Q: An isoleucine sits next to last in the target, a DUF4398 domain-containing protein from an unclassified Janthinobacterium. How does the binder meet it? Here are the sequences.

Target: MEKPAPVAEKPAKPVKVIPPPAPVKQTSGLESVITDSLSEASHCMSQRKYDCAIANANAVLRMDTGNRHALDIKRKAKEAQDKALSQIQIE

Starting binder: SRRKRQIRQLIELFQNVVNADEDVPARFRRRIRRLLREADAVPDDDVRADIRTLREMIRIIREVEPQLDPDSRRLVRRLIRLIRRLIRLLQ

Predicted complex (target, then binder):
Amino acid sequence: MEKPAPVAEKPAKPVKVIPPPAPVKQTSGLESVITDSLSEASHCMSQRKYDCAIANANAVLRMDTGNRHALDIKRKAKEAQDKALSQIQIE
Amino acid sequence: SRRKRQIRQLIELFQNVVNADEDVPARFRRRIRRLLREADAVPDDDVRADIRTLREMIRIIREVEPQLDPDSRRLVRRLIRLIRRLIRLLQ
């Protein structure tokens, strides 16, 4: 039974500022990537860049197949693409 | 000119659909970028070159269509109808 230097588990350095609190456990690099991708998809939507919105939503769906936010972003982006097509007038 | 604006709008919408689909081979993105550059370079008085651009766009759409998801396939079929209408008006 060695106690493998347990240790240096870097004692919590409190610090800086203050804590916040809920220290986010890094159990999920995947959750962080999902959150970042949803934020990027939403940003693309606000810029009316529907291709990047869909690409980022698809990335989320590969990691979390039923993600409702990603599905909603995809649907809205496709509706916006359809609307853009309908607004092209060929006369 | 209105014609040049419409051709650019059609190509950009096609580009957005293809760029959003992760399963489409990269060569199609390159062909569409080249098509857009070539369309922008066509002089305003060269209607025949504009028709060639529109026909090439249809050819690319037909080649990529089997690889698109169902919603994107429906959209590009509508796009083909608009492209054909514009070709008819230019002839």

A: That residue, target I90, lies in a loop against the binder's helices 1 and 4. These also cover target L85 and I88, with charged residues nearby. Every structure and outcome here is a prediction from modelled interfaces, not a measurement. Mutations are always in the binder, and each variant builds on the best design so far, the incumbent.

Q: How is the L75N, L79I variant predicted to fare against the incumbent?

A: It fares worse. In helix 4, L75 rests against target Q81 and L85, while asparagine keeps only L85. I79 gains contact with that leucine, but binder L82 loses it. A polar side chain probably suits this greasy surface poorly.

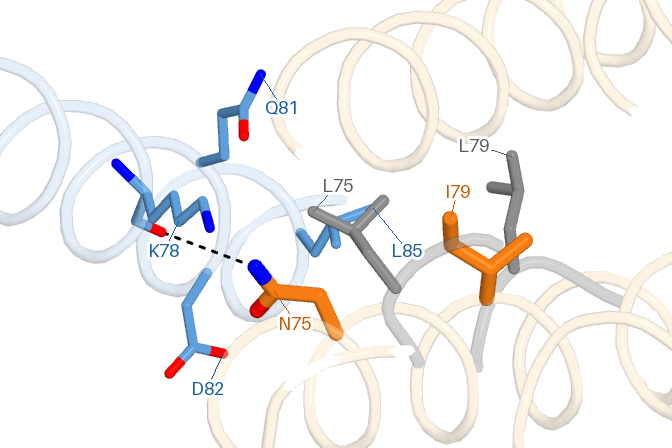
L75N and L79I near target Q81 and L85, with old side chains gray, new ones orange and target residues blue. The close-ups each come from a single predicted structure, whose polar contacts are dashed; the discussion ignores those that don't recur across predictions.

Q: Is N16R with R78V predicted to be better, worse or the same?

A: Far worse, with no reliable docking. N16, in helix 1, touches target D51. R78, in helix 4, forms a salt bridge with target D82, hydrogen-bonds to S86 and leans on L85. Valine cannot supply those polar bonds, though either mutation could be responsible.

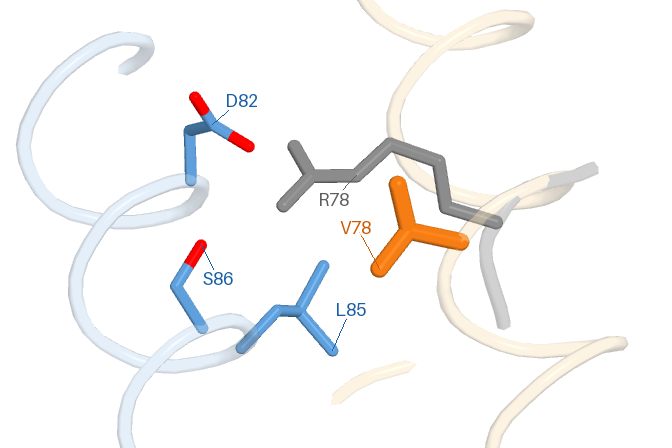
R78V beside target D82, L85 and S86.

Q: Is predicted binding preserved, improved or reduced by E22R and L86V?

A: Reduced, and the placement becomes uncertain. Loop residue E22 touches target N58 and pairs with R62, which an arginine would likely repel. In helix 4, valine may fall short of target I90, which L86 reaches.

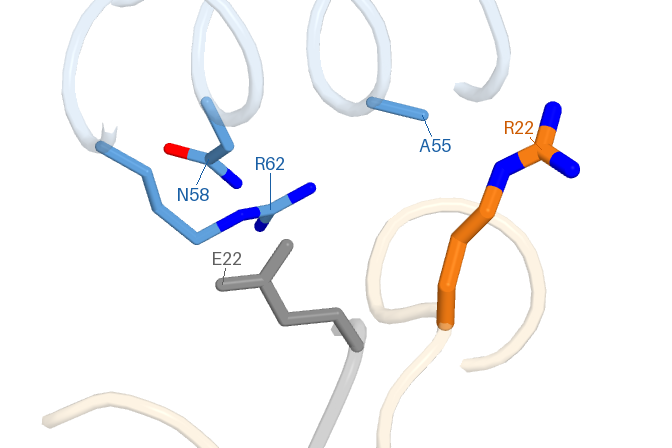
E22R near target A55, N58 and R62.

Q: Is modelled binding impaired by V17H and E22Y?

A: Yes, impaired. V17, in helix 1, only grazes target Q81, whereas histidine hydrogen-bonds to it and touches target K78. But tyrosine gives up the salt bridge to target R62, and binder R78 loses its bond to target S86. New hydrogen bonds from binder A20 and S72 apparently don't compensate.

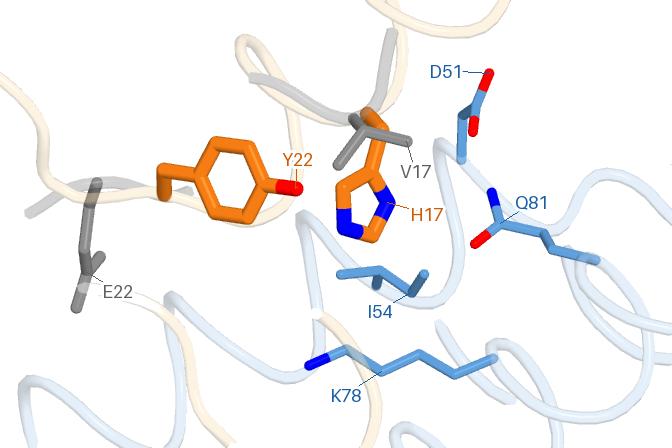
V17H and E22Y with target D51, K78 and Q81, the old binder overlaid on the new pose.

Q: Is Q6R with A20K a predicted downgrade?

A: Yes, a large one, leaving no dependable pose. In helix 1, Q6 bonds to the backbone of target Q89 and touches I90, while A20 sits against target I54. Lysine may be too long for a spot that fits a methyl group.

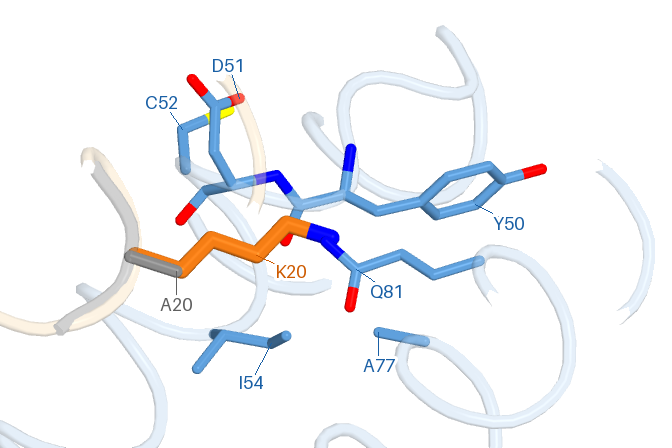
A20K near target D51, C52 and I54, the variant overlaid on the earlier pose.

Q: How do A20Y and L86H fare in the model?

A: Far worse, again without a settled position. Tyrosine adds bulk where alanine meets target I54, and histidine puts a polar ring where leucine meets target I90. Crowding or lost hydrophobic contact could explain it.

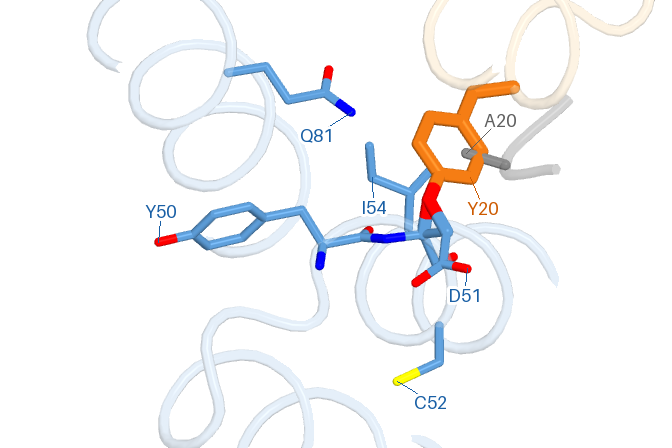
A20Y near target Y50, D51, C52 and I54.

Q: Is L13F with D23A computed to be better, worse or the same?

A: Better, so both are carried forward. L13, in helix 1, contacts target L85, and phenylalanine keeps that while reaching Q81. Loop position 23 has no steady target contact either way. The broader ring is the likelier cause, though it isn't tested alone.

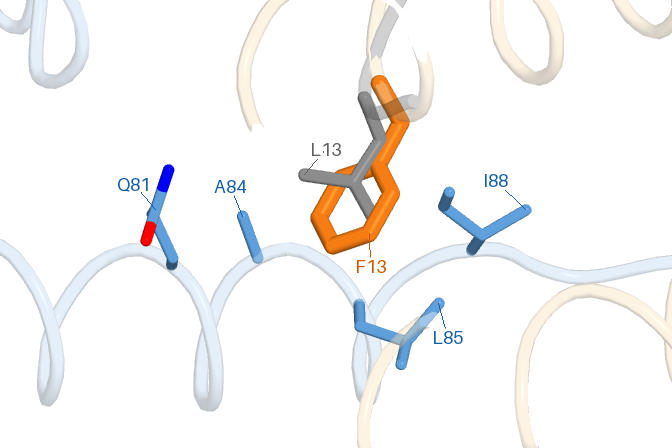
L13F among target Q81, A84, L85 and I88.

Q: Do E22K and L75V preserve, improve or reduce expected binding?

A: They reduce it. Lysine forfeits the salt bridge to target R62, and valine loses leucine's contact with target Q81 and D82, probably for lack of reach. The binder shifts, and its N19 leaves target D51.

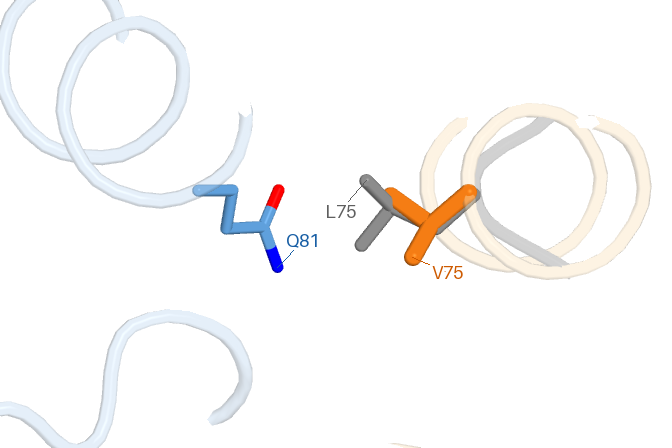
L75V near target Q81, the old binder overlaid on the new pose.

Q: Do F13Q and L82S impair predicted binding?

A: Yes, severely, and no trustworthy pose emerges. F13 covers target Q81 and L85, while L82, in helix 4, spans target L85 and I90. Making both polar presumably strips the hydrophobic cover from that leucine.

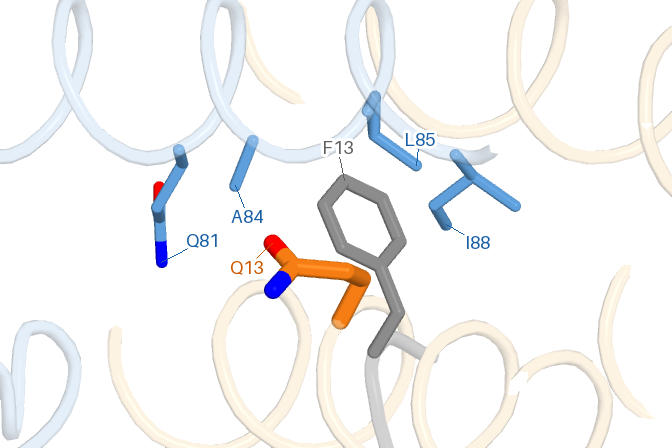
F13Q among target Q81, A84, L85 and I88.

Q: Should V17A with R74E count as a downgrade in the model?

A: No, a large upgrade, and both stay. In helix 4, R74 has no steady partner, but glutamate pairs with target K78. Position 17 goes from brushing target Q81 to brushing D51. The binder shifts: its A20 meets target C52, and its D71 engages target I54 and N58. Meanwhile binder R2, Q6 and L10 lose contacts with target E91, I90 and I88, respectively. Matched charge and reduced bulk may both help.

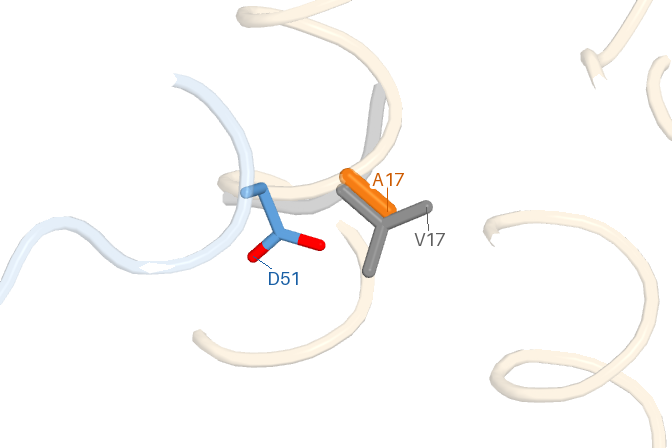
V17A near target D51, the old binder overlaid on the new pose.

Q: How are L75T and R85F expected to fare?

A: Far worse. Threonine loses target Q81 and only skims L85. R85, in helix 4, lies against target I90, but phenylalanine finds no steady partner, so hydrophobicity alone seems insufficient. Binder A20 and D71 also lose their new contacts.

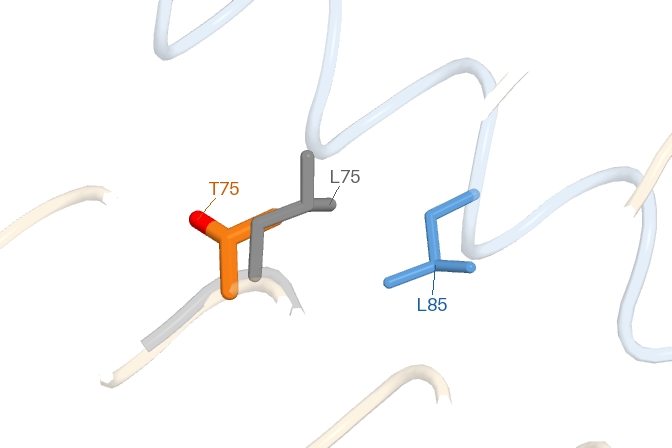
L75T near target L85, the old binder overlaid on the new pose.

Q: Is the A17R, L75V, L89E variant better, worse or the same by prediction?

A: Far worse. R17 bonds to target Q81 but brings positive charge beside target K78. In helix 4, L89 touches target I90 and E91; glutamate loses I90 and puts negative charge beside E91. Valine slips off target Q81, and the pose moves. Repulsion plausibly contributes at both ends.

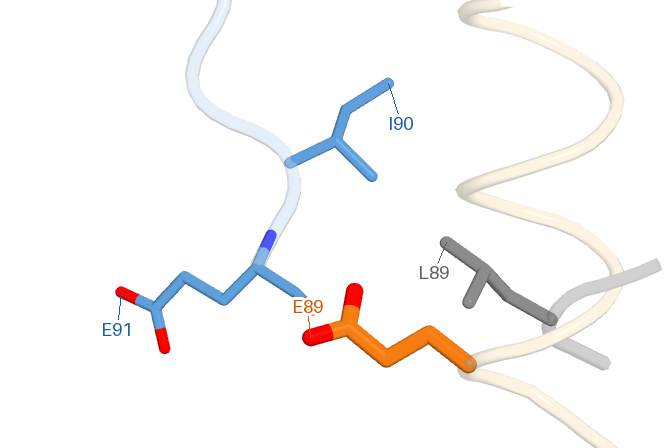
L89E beside target I90 and E91.

Q: Is computed binding preserved, improved or reduced with R78H, L82M and L86Q?

A: Greatly reduced. Histidine trades the salt bridge with target D82 for a hydrogen bond and loses S86. Methionine keeps target L85 but swaps I90 for I88, and glutamine still touches I90. The binder shifts, drawing its F13 off target A84 and I88. Weaker charge pairing and a more polar cover for the isoleucine may both cost.

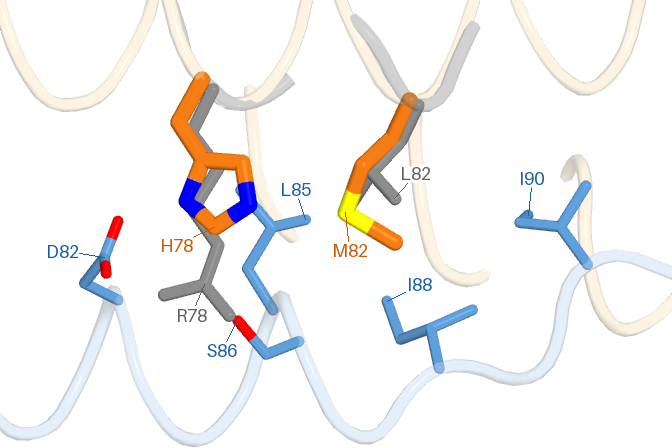
R78H and L82M with target D82, L85, I88 and I90, the old binder overlaid on the new pose.

Q: Do A17Y, R85I and L89H impair binding in the model?

A: Yes, badly, and the docking is unresolved. Tyrosine may crowd the space where alanine skims target D51, while the other mutations replace side chains that lie against target I90. Their shares can't be separated.

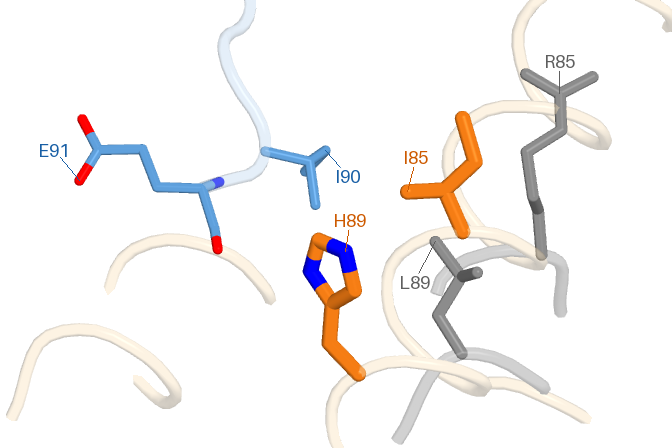
R85I and L89H beside target I90 and E91.

Q: Is F13Y with L75F a predicted downgrade?

A: No, essentially a lateral move, so the incumbent stays. Tyrosine keeps target L85 and I88 but loses A84, while F75 keeps target Q81 and adds L85. Large rings appear tolerated at both positions, although a gain could be masking a loss.

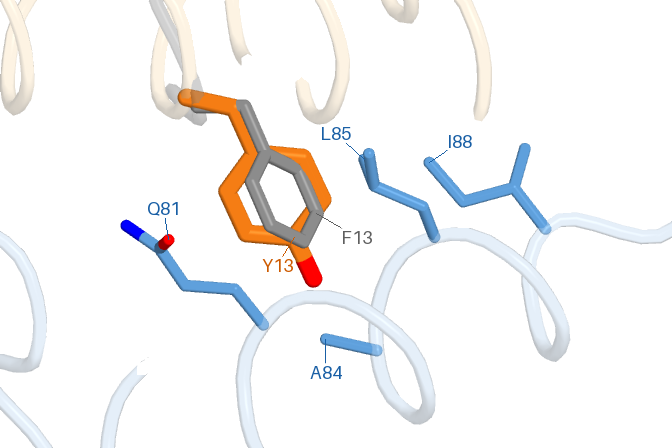
F13Y among target Q81, A84, L85 and I88.

Q: How does the modelled F13Y, D69M, L89R variant fare?

A: It fares worse. Tyrosine here retains phenylalanine's contacts, and loop position 69 just brushes target N58 before and after. R89 bonds to the backbone of target E91 but gives up I90, which may be the costly exchange.

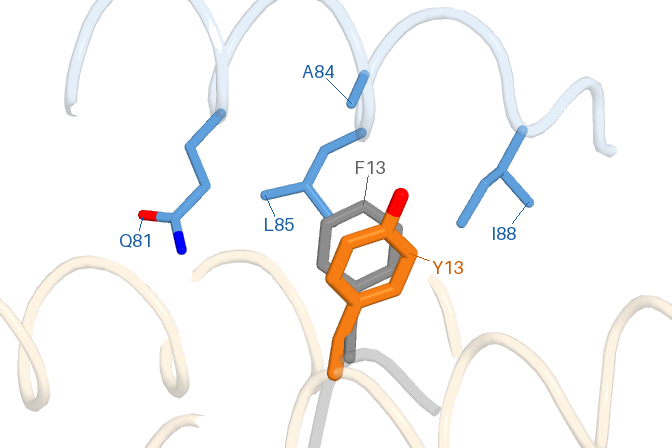
F13Y with target A84, L85 and I88.

Q: Are A17V, E74R and I87L expected to be better, worse or the same?

A: Far worse. Position 87, in helix 4, has no steady target contact either way, and the other mutations restore starting residues. R74 pairs with target D82 instead of K78, and V17 again grazes target Q81. The binder shifts, its A20 losing target C52 and its D71 losing I54 and N58. This supports A17 and E74 as a pair without separating them.

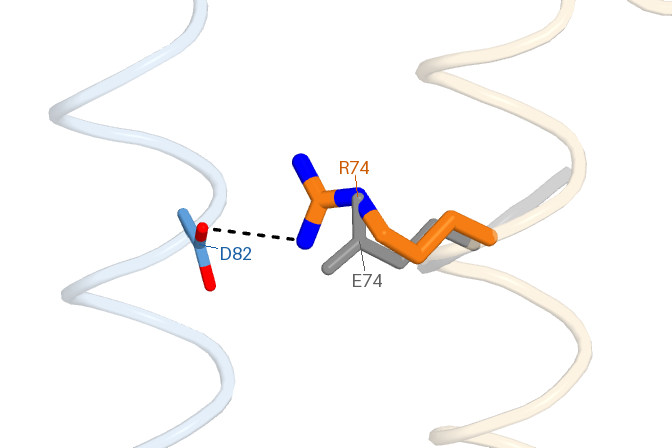
E74R near target D82, the old binder overlaid on the new pose.

Q: Do Q9I, L75N and L82V preserve, improve or reduce predicted binding?

A: They reduce it sharply. Position 9, in helix 1, touches target I88 either way. N75 leaves target Q81 to hydrogen-bond with D51, and V82 keeps target I90 but loses L85. Binder F13 also loses target A84 and I88, and binder E74 its salt bridge. Giving up the leucines probably loosens the central packing.

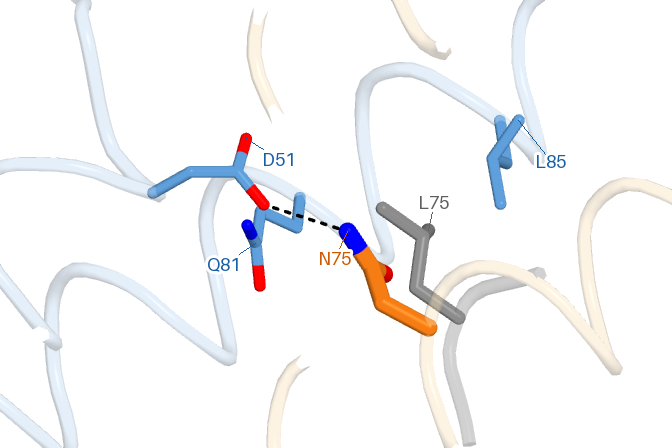
L75N near target D51, Q81 and L85.

Q: Is computed binding impaired by D21Q, E56R and S72A?

A: Not at all; it's enhanced, and these are kept. Loop residue 21 goes from no steady contact to skimming target A55. Positions 56, in helix 3, and 72, in helix 4, have no steady partner before or after. Binder R85 gains a hydrogen bond to the backbone of target I90, but the contacts don't show why.

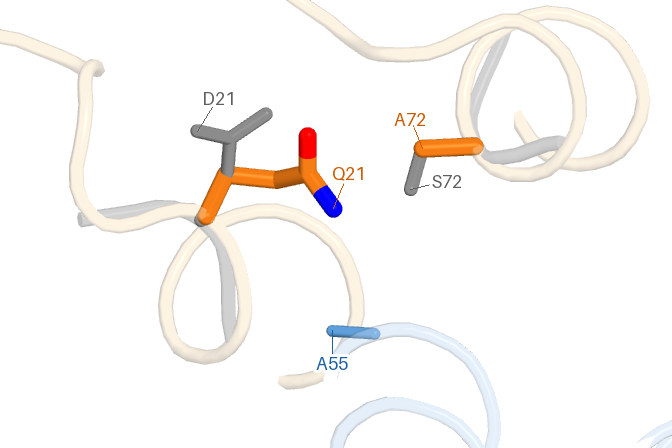
D21Q and S72A with target A55.

Q: Which design comes out best overall?

A: That last variant, which carries L13F, V17A, D21Q, D23A, E56R, S72A and R74E. It is predicted to bind far better than the start, with a confidently modelled interface.

Final binder: SRRKRQIRQLIEFFQNAVNAQEAVPARFRRRIRRLLREADAVPDDDVRADIRTLRRMIRIIREVEPQLDPDARELVRRLIRLIRRLIRLLQ

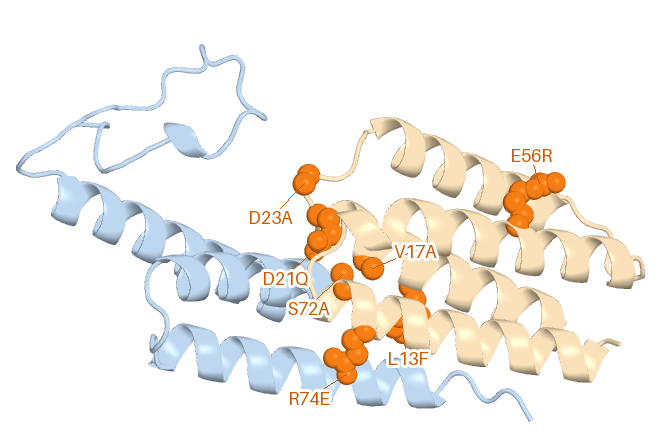
The final complex, with the target pale blue, the binder pale orange and side chains changed from the start as orange spheres.

Q: What does this target want from a binder?

A: The predictions favor a hydrophobic cover over target A84, L85, I88 and I90, supplied by an aromatic ring at binder position 13 and leucines at 82, 86 and 89. Binder position 75, against target Q81, suits leucine or perhaps phenylalanine. Binder R2, Q6 and R85 hydrogen-bond to the backbone of the target's tail.

Around that patch, they favor complementary charges: binder R78 for target D82, binder E74 and D71 for target K78, with D71 also reaching target K74 and N58. Near target D51 and C52, they favor alanines at binder positions 17 and 20.

They disfavor bulk at those alanines, shorter or polar replacements for the leucines, and like charges facing target K78 or E91. Since every variant combines mutations, each single-position preference remains an inference.